# Side-chain swaps in a minibinder against SsrA-binding protein

The target was bacterial SsrA-binding protein.

Target sequence: MPNEFTAVTKNKKAFHNYEILEKFEAGMELVGSEVKSLREGKGNLRDSYALIRGSEVYLVGMHIGPYSHTGYLGHEPYRDRRLLLHKQEIRKLARQVNVKGMTIVPLRIYFKNGWAKTEIGLAKSKKTYQKKRAIAERDHARDLDRELKERKRS

Starting binder sequence: EDLYISIPDPNDDDGNKRHNAVVKRDDDGRYVELIIIKDGKRRTVRIDIGDEDPIPAIRAAIAAQ

Folding the sequences together gives this model.
């Protein structure tokens, strides 16, 4: 069985805004048009997050654009999508998400052996990003400014 | 209308076992085709779910292995 891997998108802003404490690979529950759109690279994780609803994890705010090769109505681009993890992982996330300053953020989407996956992170907000740049943050801001012309939304 | 689901195996310590499923509909309602790959052997389990949430049914079927 080959280990095929195809990157779709990465949530670059999450790595700047959060300290990522632990990462989890999740499966996804998707309609067919969403799978096809993701293969076209039409996923966007900016400003999305994961939350626990009942006993399941949902990815909120992710955009999956419409599939370009169909005349049928596809999917709601921003619908909530269930993420699929081990039950013990869900319980761990449920305990941690209610801690002040903690959130669950999606980090990237990829295909692994033909099936869509989302890597999510248990994350702590960086207080310094909210108000003012920390001393080390000045170097990152300078690097971001320098790379503005080279940056791709991907 | 088909749902494509990848769900982890709760008994898979190495992360090498995966359960993939497609939720489909026929004249009798919705059903799951659950694909289990274990030791290179592929098995397909059919689960009739009607209007119910497929995920609890899929998890129960995996646990019954």
């Amino acid at each position: 069985m080959p280990n095929e891997f195809t990157a779709v998108t990465k949530n670059k802003k999450a790595f700047h805004n959060y300290e990522i404490l632990e990462k989890f690979e999740a499966g996804m529950e998707l309609v067919g048009s969403e799978v096809k759109s993701l293969r076209e690279g039409k996923g966007n994780l900016r400003d999305s997050y994961a939350l626990i609803r009942g006993s399941e994890v949902y990815l909120v705010g992710m955009h999956i654009g419409p599939y370009s090769h169909t005349g049928y109505l596809g999917h709601e681009p921003y619908r909530d999508r269930r993420l699929l993890l081990h039950k013990q992982e869900i319980r761990k996330l449920a305990r941690q998400v209610n801690v002040k300053g903690m959130t669950i953020v999606p980090l990237r989407i990829y295909f692994k052996n033909g099936w869509a996956k989302t890597e999510i992170g248990l994350a702590k907000s960086k207080k310094t990003y909210q108000k003012k740049r920390a001393i080390a943050e000045r170097d990152h801001a300078r690097d971001l400014d320098r790379e503005l012309k080279e940056r791709k939304r991907s | 209308e088909d749902l494509y689901i990848s769900i982890p195996d709760p008994n898979d310590d190495d992360g090498n076992k995966r359960h993939n499923a497609v939720v489909k509909r026929d004249d009798d309602g919705r059903y799951v085709e659950l694909i289990i790959i274990k030791d290179g052997k592929r098995r397909t389990v059919r689960i009739d779910i009607g209007d119910e949430d497929p995920i609890p049914a899929i998890r129960a079927a995996i646990a019954a292995q």

All structures and binding outcomes described here were computed, and none was measured in an experiment.

## Round 1: R59L

Binder Arg59, in the helix, formed a salt bridge with target Glu56, hydrogen-bonded to the Leu85 backbone and lay against the like-charged Lys87. Swapping it for leucine gave a poorer predicted binder, so the starting design remained the template, the best design so far. Leu59 made no lasting target contact, and binder Ser6 lost its backbone hydrogen bond to target Met28. A hydrophobic side chain may have been ill suited to these charged surroundings.

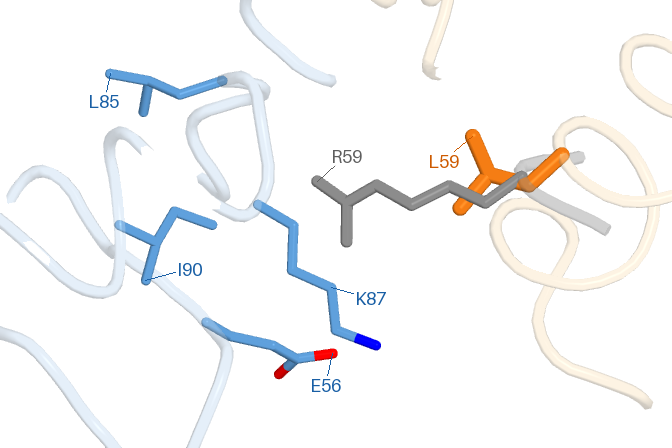
R59L near target Glu56, Leu85, Lys87 and Ile90, with the old side chain in gray, the new one in orange and target residues in blue. Here and below, any dashes link polar atoms that lie close in one sampled model; the text counts only contacts that most of the models share.

## Round 2: D39N

Binder Asp39 sat in a loop, without any persistent target contact. The asparagine variant was an equivalent predicted binder and was not kept. Asn39 also stayed clear of the target, which probably explains why removing the charge mattered so little.

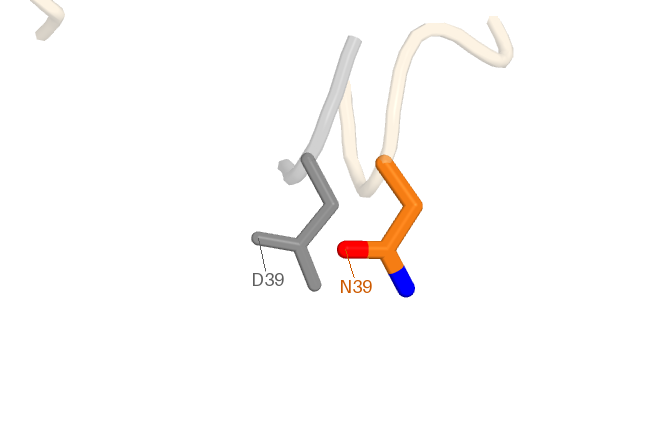
D39N, with no target residue near enough to be drawn.

## Round 3: L3I

In the binder's first strand, Leu3 rested against target Glu29 and Val31. Isoleucine made a better predicted binder, and this design became the template. Ile3 touched only Glu29, while binder Arg59 lost its hydrogen bond to the target Leu85 backbone, so the contacts did not explain the gain. Isoleucine branches at its beta carbon and favors extended backbones, and it may have steadied the strand that paired with the target.

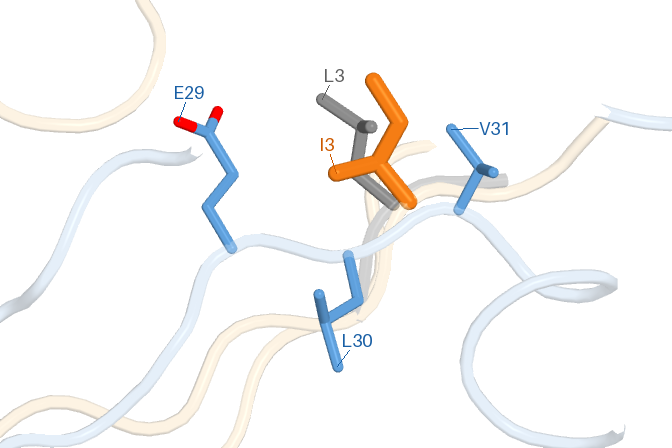
L3I beside target Glu29, Leu30 and Val31.

## Round 4: P54I

Pro54, in the binder's helix, only grazed target Glu29 and Arg82. With isoleucine there, the design was a far poorer predicted binder than the L3I template and was dropped. It could not be placed reliably on the target. Proline restricts the backbone and often suits the start of a helix, so it may have positioned its neighbors Asp53 and Ile55, which both contacted target Arg82.

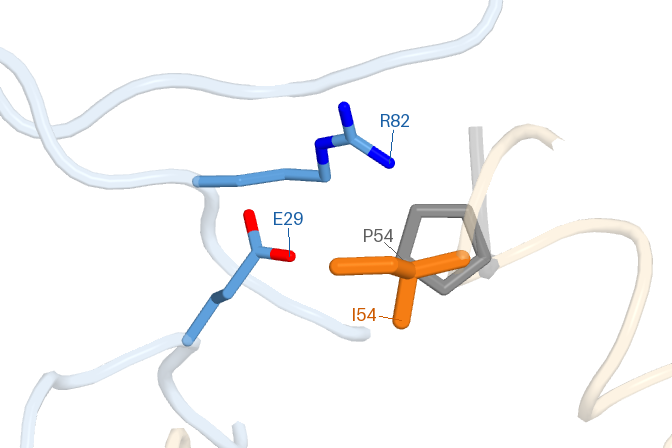
P54I with target Glu29 and Arg82.

## Round 5: I5Y

Binder Ile5, in the first strand, lay against target Glu29 and Leu84. Tyrosine produced a much poorer predicted binder, and the template stood. Tyr5 kept those contacts and added a hydrogen bond to Glu29, while binder Arg18 gained one to the target Leu84 backbone. However, binder Ser6 lost its backbone bond to target Met28 and its contact with Trp115, and binder Ile7 came away from target Leu84. The bulky ring probably disturbed the seating of the strand.

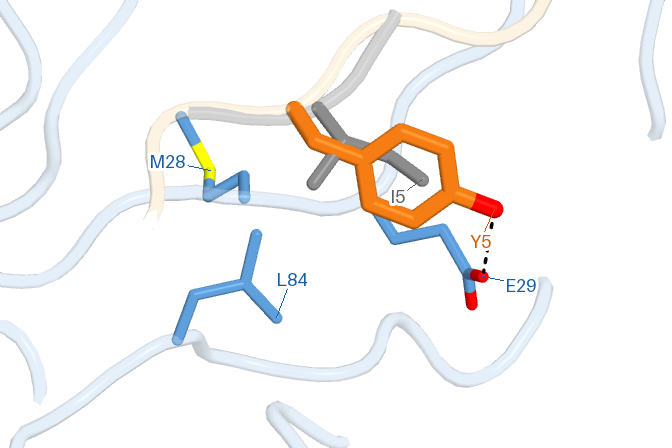
I5Y among target Met28, Glu29 and Leu84.

## Round 6: R59E

This swap reversed the charge of binder Arg59, which in the template paired with target Glu56 and touched Lys87. The result was a comparable predicted binder, and arginine was retained. Glu59 formed a salt bridge with target Lys87, but binder Asp53 now sat near the like-charged target Glu56, and the backbone bond from binder Ser6 to target Met28 was lost. Trading one charge partner for another may have left the balance unchanged.

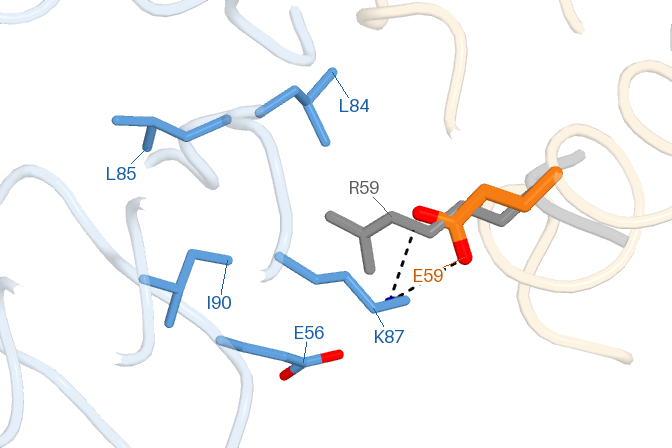
R59E with target Glu56, Leu84, Leu85, Lys87 and Ile90.

## Round 7: D53W

Binder Asp53, in the loop before the helix, formed a salt bridge with target Arg82. The tryptophan variant was a far poorer predicted binder and was discarded. No dependable model of its complex emerged. Loss of the charge pair was a likely cause, although this swap could not separate that from the added bulk.

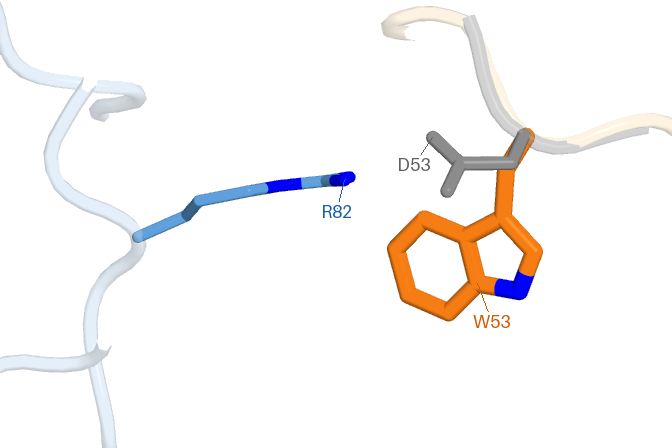
D53W laid onto the earlier design's pose, beside target Arg82.

## Round 8: D53N

Asparagine replaced binder Asp53, the partner of target Arg82, with a neutral side chain of nearly the same shape. This too was a much poorer predicted binder, so aspartate stayed. The variant's position on the target was uncertain. Because size had hardly changed, the result pointed to the negative charge as the feature that mattered.

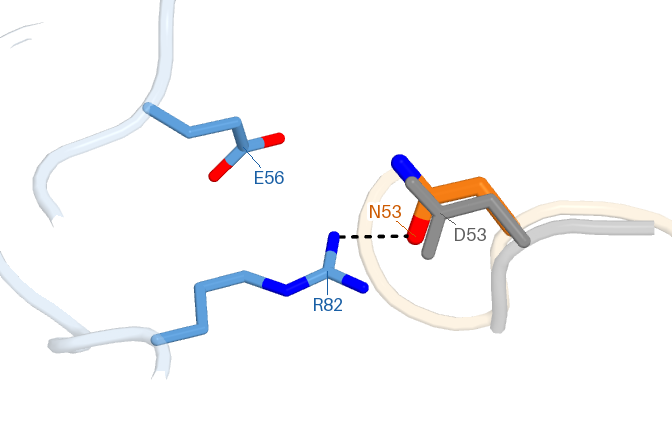
D53N near target Glu56 and Arg82.

## Round 9: Y4E

Tyr4, in the binder's first strand, made a backbone hydrogen bond with target Leu30 and nestled against Gly32, Val35 and Trp115. Glutamate left a far poorer predicted binder, which was set aside. Glu4 kept the backbone bond and still reached Val35 and Trp115, but contact with Gly32 disappeared, as did the backbone bond between binder Ser6 and target Met28. A carboxylate was probably a poor substitute for an aromatic ring on this largely nonpolar patch.

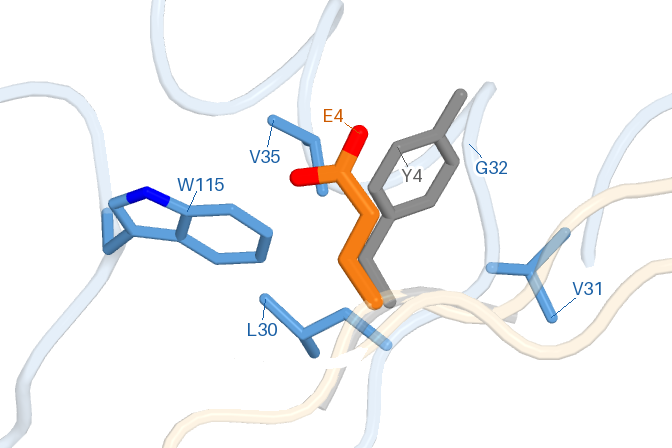
Y4E with target Leu30, Val31, Gly32, Val35 and Trp115.

## Round 10: N20R

From the binder's second strand, Asn20 leaned on target Trp115. A poorer predicted binder resulted when arginine took its place, and the template was unchanged. Arg20 still touched Trp115 and hydrogen-bonded to the target Asn113 backbone. Binder Arg59 regained its bond to target Leu85, while binder Ser6 lost its backbone bond to target Met28. The added bonds may not have repaid the cost of fitting a long, charged side chain here.

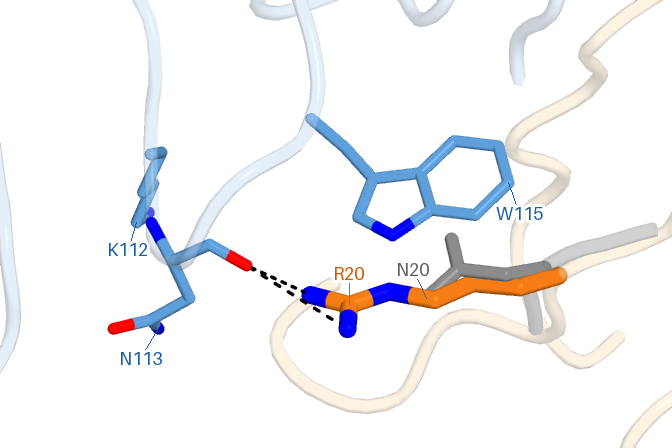
N20R near target Lys112, Asn113 and Trp115.

## Round 11: R59Q

Binder Arg59, which bridged to target Glu56 and lay against Lys87, was changed to glutamine. As a predicted binder the variant was about level with the template, and it was not adopted. Gln59 had no stable target contact, binder Asp53 came close to target Glu56, and binder Ser6 lost its backbone bond to target Met28. Since glutamine and glutamate were tolerated, whereas leucine had hurt the starting design, polarity seemed more important here than any particular salt bridge.

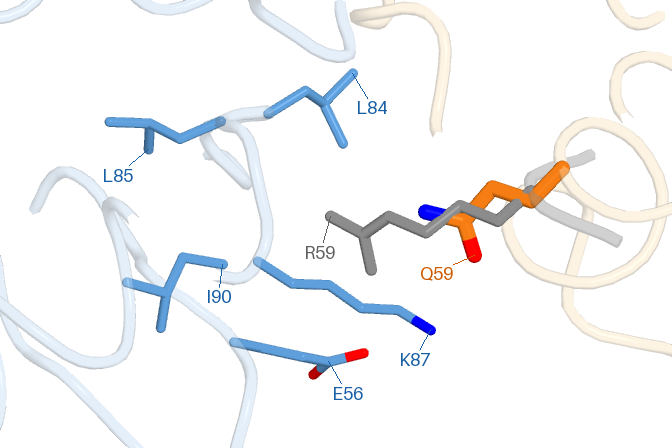
R59Q alongside target Glu56, Leu84, Leu85, Lys87 and Ile90.

## Round 12: I3D

Binder Ile3, in the first strand, rested on target Glu29. Aspartate turned the design into a far poorer predicted binder, so isoleucine was kept. Asp3 lost that packing and put a negative charge close to the Glu29 carboxylate. Repulsion was a likely cause, perhaps compounded by aspartate's low preference for strands.

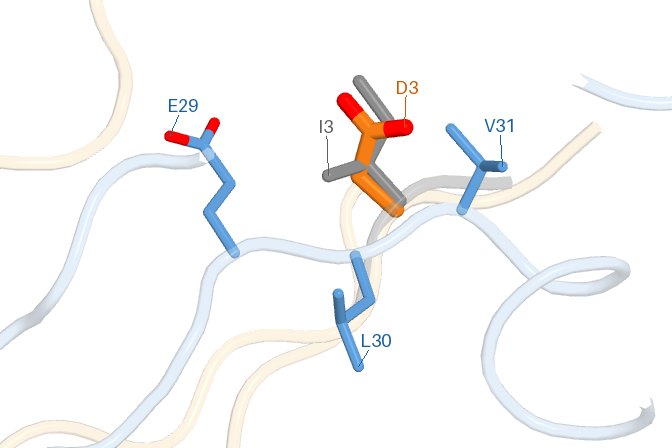
I3D beside target Glu29, Leu30 and Val31.

## Round 13: N20I

Isoleucine was tried in place of binder Asn20, the second-strand residue touching target Trp115. The variant was a much poorer predicted binder and went no further. Its modelled arrangement was too uncertain for contacts to be read. Although a hydrophobic group can suit a tryptophan neighbor, this position may have needed asparagine's shape or its polar amide.

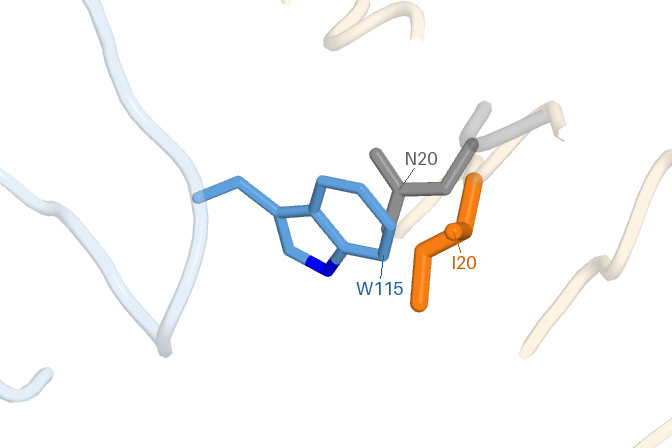
N20I next to target Trp115.

## Round 14: R18K

Binder Arg18, in the second strand, formed a salt bridge with target Glu25 but also sat near the positive Lys117. Lysine yielded a better predicted binder, and the new template carried both L3I and R18K.

Lys18 gave up both interactions and lay against target Asn113. Binder Ser6 gained hydrogen bonds to the backbones of target Met28 and Ala116, and it now packed against Lys117 instead of hydrogen-bonding to it. Binder Ile7 lost contact with target Leu84. Relief of repulsion near target Lys117, together with a better-seated Ser6, may have outweighed the lost salt bridge.

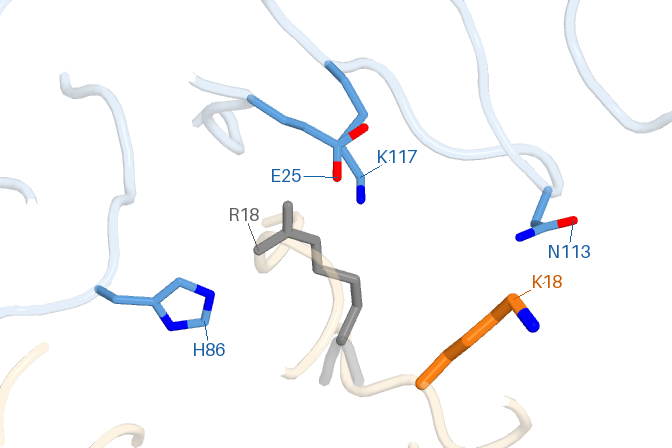
R18K with target Glu25, His86, Asn113 and Lys117.

## Round 15: N20D

In the new template, binder Asn20 still lay on target Trp115. Aspartate, similar in shape but charged, made a poorer predicted binder and was not carried forward. Asp20 kept the Trp115 contact, so the contacts offered no explanation. Partly shielding a charge from water beside the ring may have cost more than shielding a neutral amide.

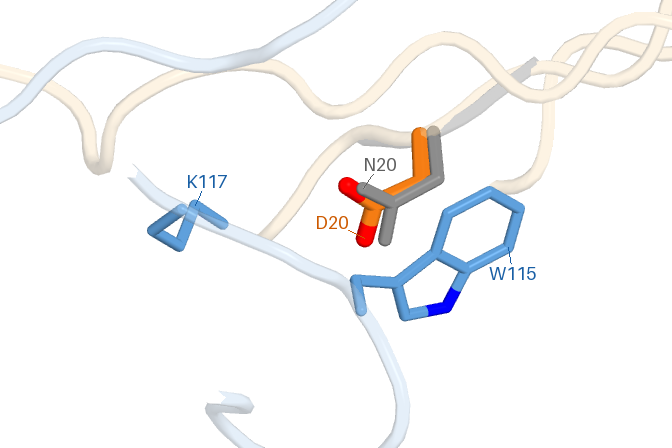
N20D near target Trp115 and Lys117.

## Round 16: I5L

Binder Ile5, which contacted target Glu29 and Leu84 from the first strand, was swapped for its isomer leucine. The design was a far poorer predicted binder, and the template held. No trustworthy placement on the target was found. Taken with the tyrosine result, this suggested that the site depended on isoleucine's beta-branched shape, beyond hydrophobicity alone.

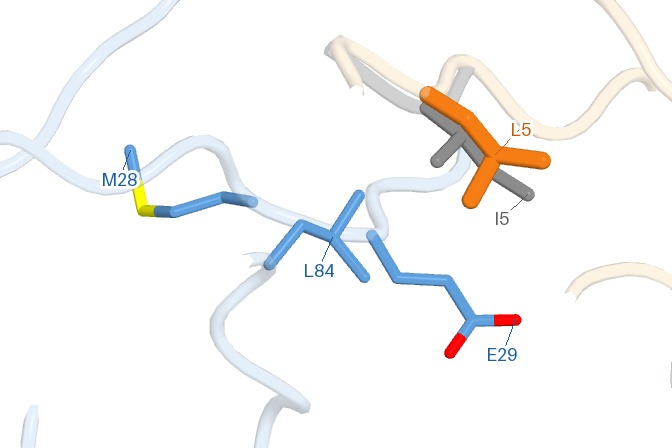
I5L among target Met28, Glu29 and Leu84.

## Round 17: N20R

Arginine again replaced binder Asn20, the neighbor of target Trp115, this time with Lys18 in the template. It gave a much poorer predicted binder and was rejected. Unlike in round 10, the complex could not be modelled with confidence. A long, charged side chain seemed unsuitable in either background, though there were no contacts to explain the larger penalty.

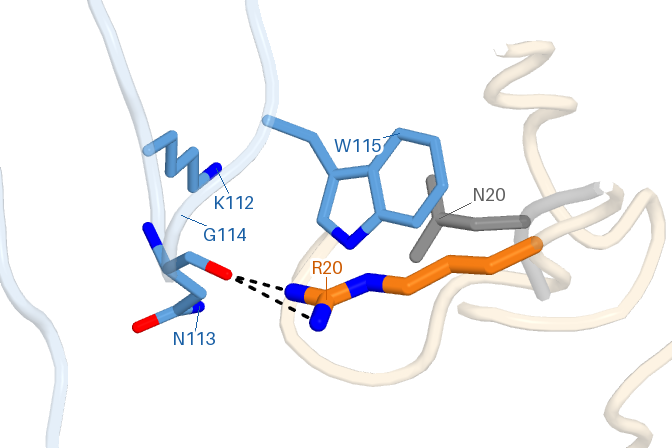
N20R with target Lys112, Asn113, Gly114 and Trp115.

## Round 18: D53L

Leucine took the place of binder Asp53, the loop residue salt-bridged to target Arg82. The outcome was a far poorer predicted binder, leaving the template as it was. Its binding geometry remained unresolved. Tryptophan, asparagine and leucine differ widely in size and polarity, so their shared lack of a negative charge was the simplest explanation.

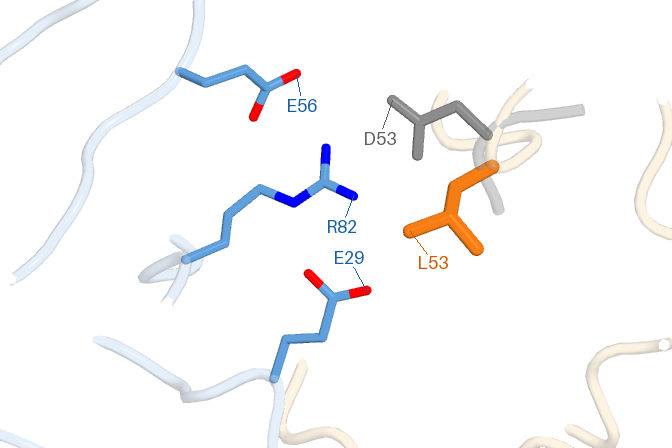
D53L laid onto the earlier design's pose, with target Glu29, Glu56 and Arg82.

## Round 19: D9S

Binder Asp9, in the loop after the first strand, hydrogen-bonded through its backbone to target Glu25 and His86. It also formed salt bridges with target Lys112 and Lys117 while lying near the like-charged Glu25. The serine variant was neither a better nor a poorer predicted binder, and it was not kept. Ser9 retained only the backbone bond to His86. The lost attraction may have been offset by the lost repulsion.

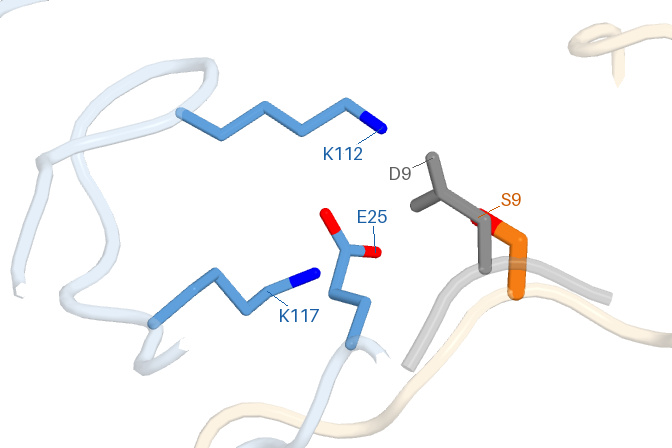
D9S near target Glu25, Lys112 and Lys117.

## The final design and what the target wants

The best design was the round 14 template, carrying L3I and R18K. It was a far better predicted binder than the start, and its interface was modelled with confidence.

Final binder sequence: EDIYISIPDPNDDDGNKKHNAVVKRDDDGRYVELIIIKDGKRRTVRIDIGDEDPIPAIRAAIAAQ

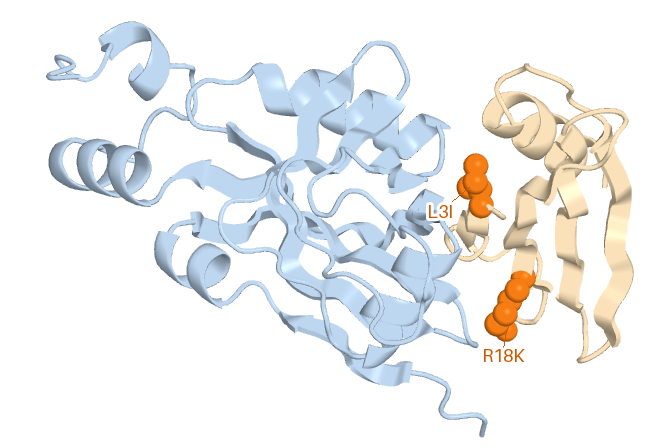
The whole final complex, with the target in pale blue, the binder in pale orange and the side chains changed by L3I and R18K as orange spheres.

The predictions favored a binder whose first strand paired with the target, with backbone hydrogen bonds from binder Asp2, Tyr4 and Ser6 to target Gly32, Leu30 and Met28, respectively. Along that strand they preferred isoleucine at position 3 against target Glu29, the aromatic tyrosine at 4 against Val35 and Trp115, and isoleucine at 5 against Glu29 and Leu84. Binder Pro8 and Ile55 also covered target Leu84, but neither was varied.

Beyond that strand, the predictions favored a negative charge at binder position 53 facing target Arg82, followed by proline at 54. They also favored the small, neutral asparagine at 20 against target Trp115, and lysine over arginine at 18. Binder position 59 accepted the polar side chains tried, and the swaps at 9 and 39 made little difference.

The changes to avoid, by these predictions, were acidic residues at binder positions 3 and 4, a larger or differently branched side chain at 5, a charged or hydrophobic one at 20, loss of the charge at 53, isoleucine at 54 and leucine at 59. Extra hydrogen bonds did not ensure a better predicted binder, and both gains came from conservative swaps that kept a side chain's chemistry while altering its shape.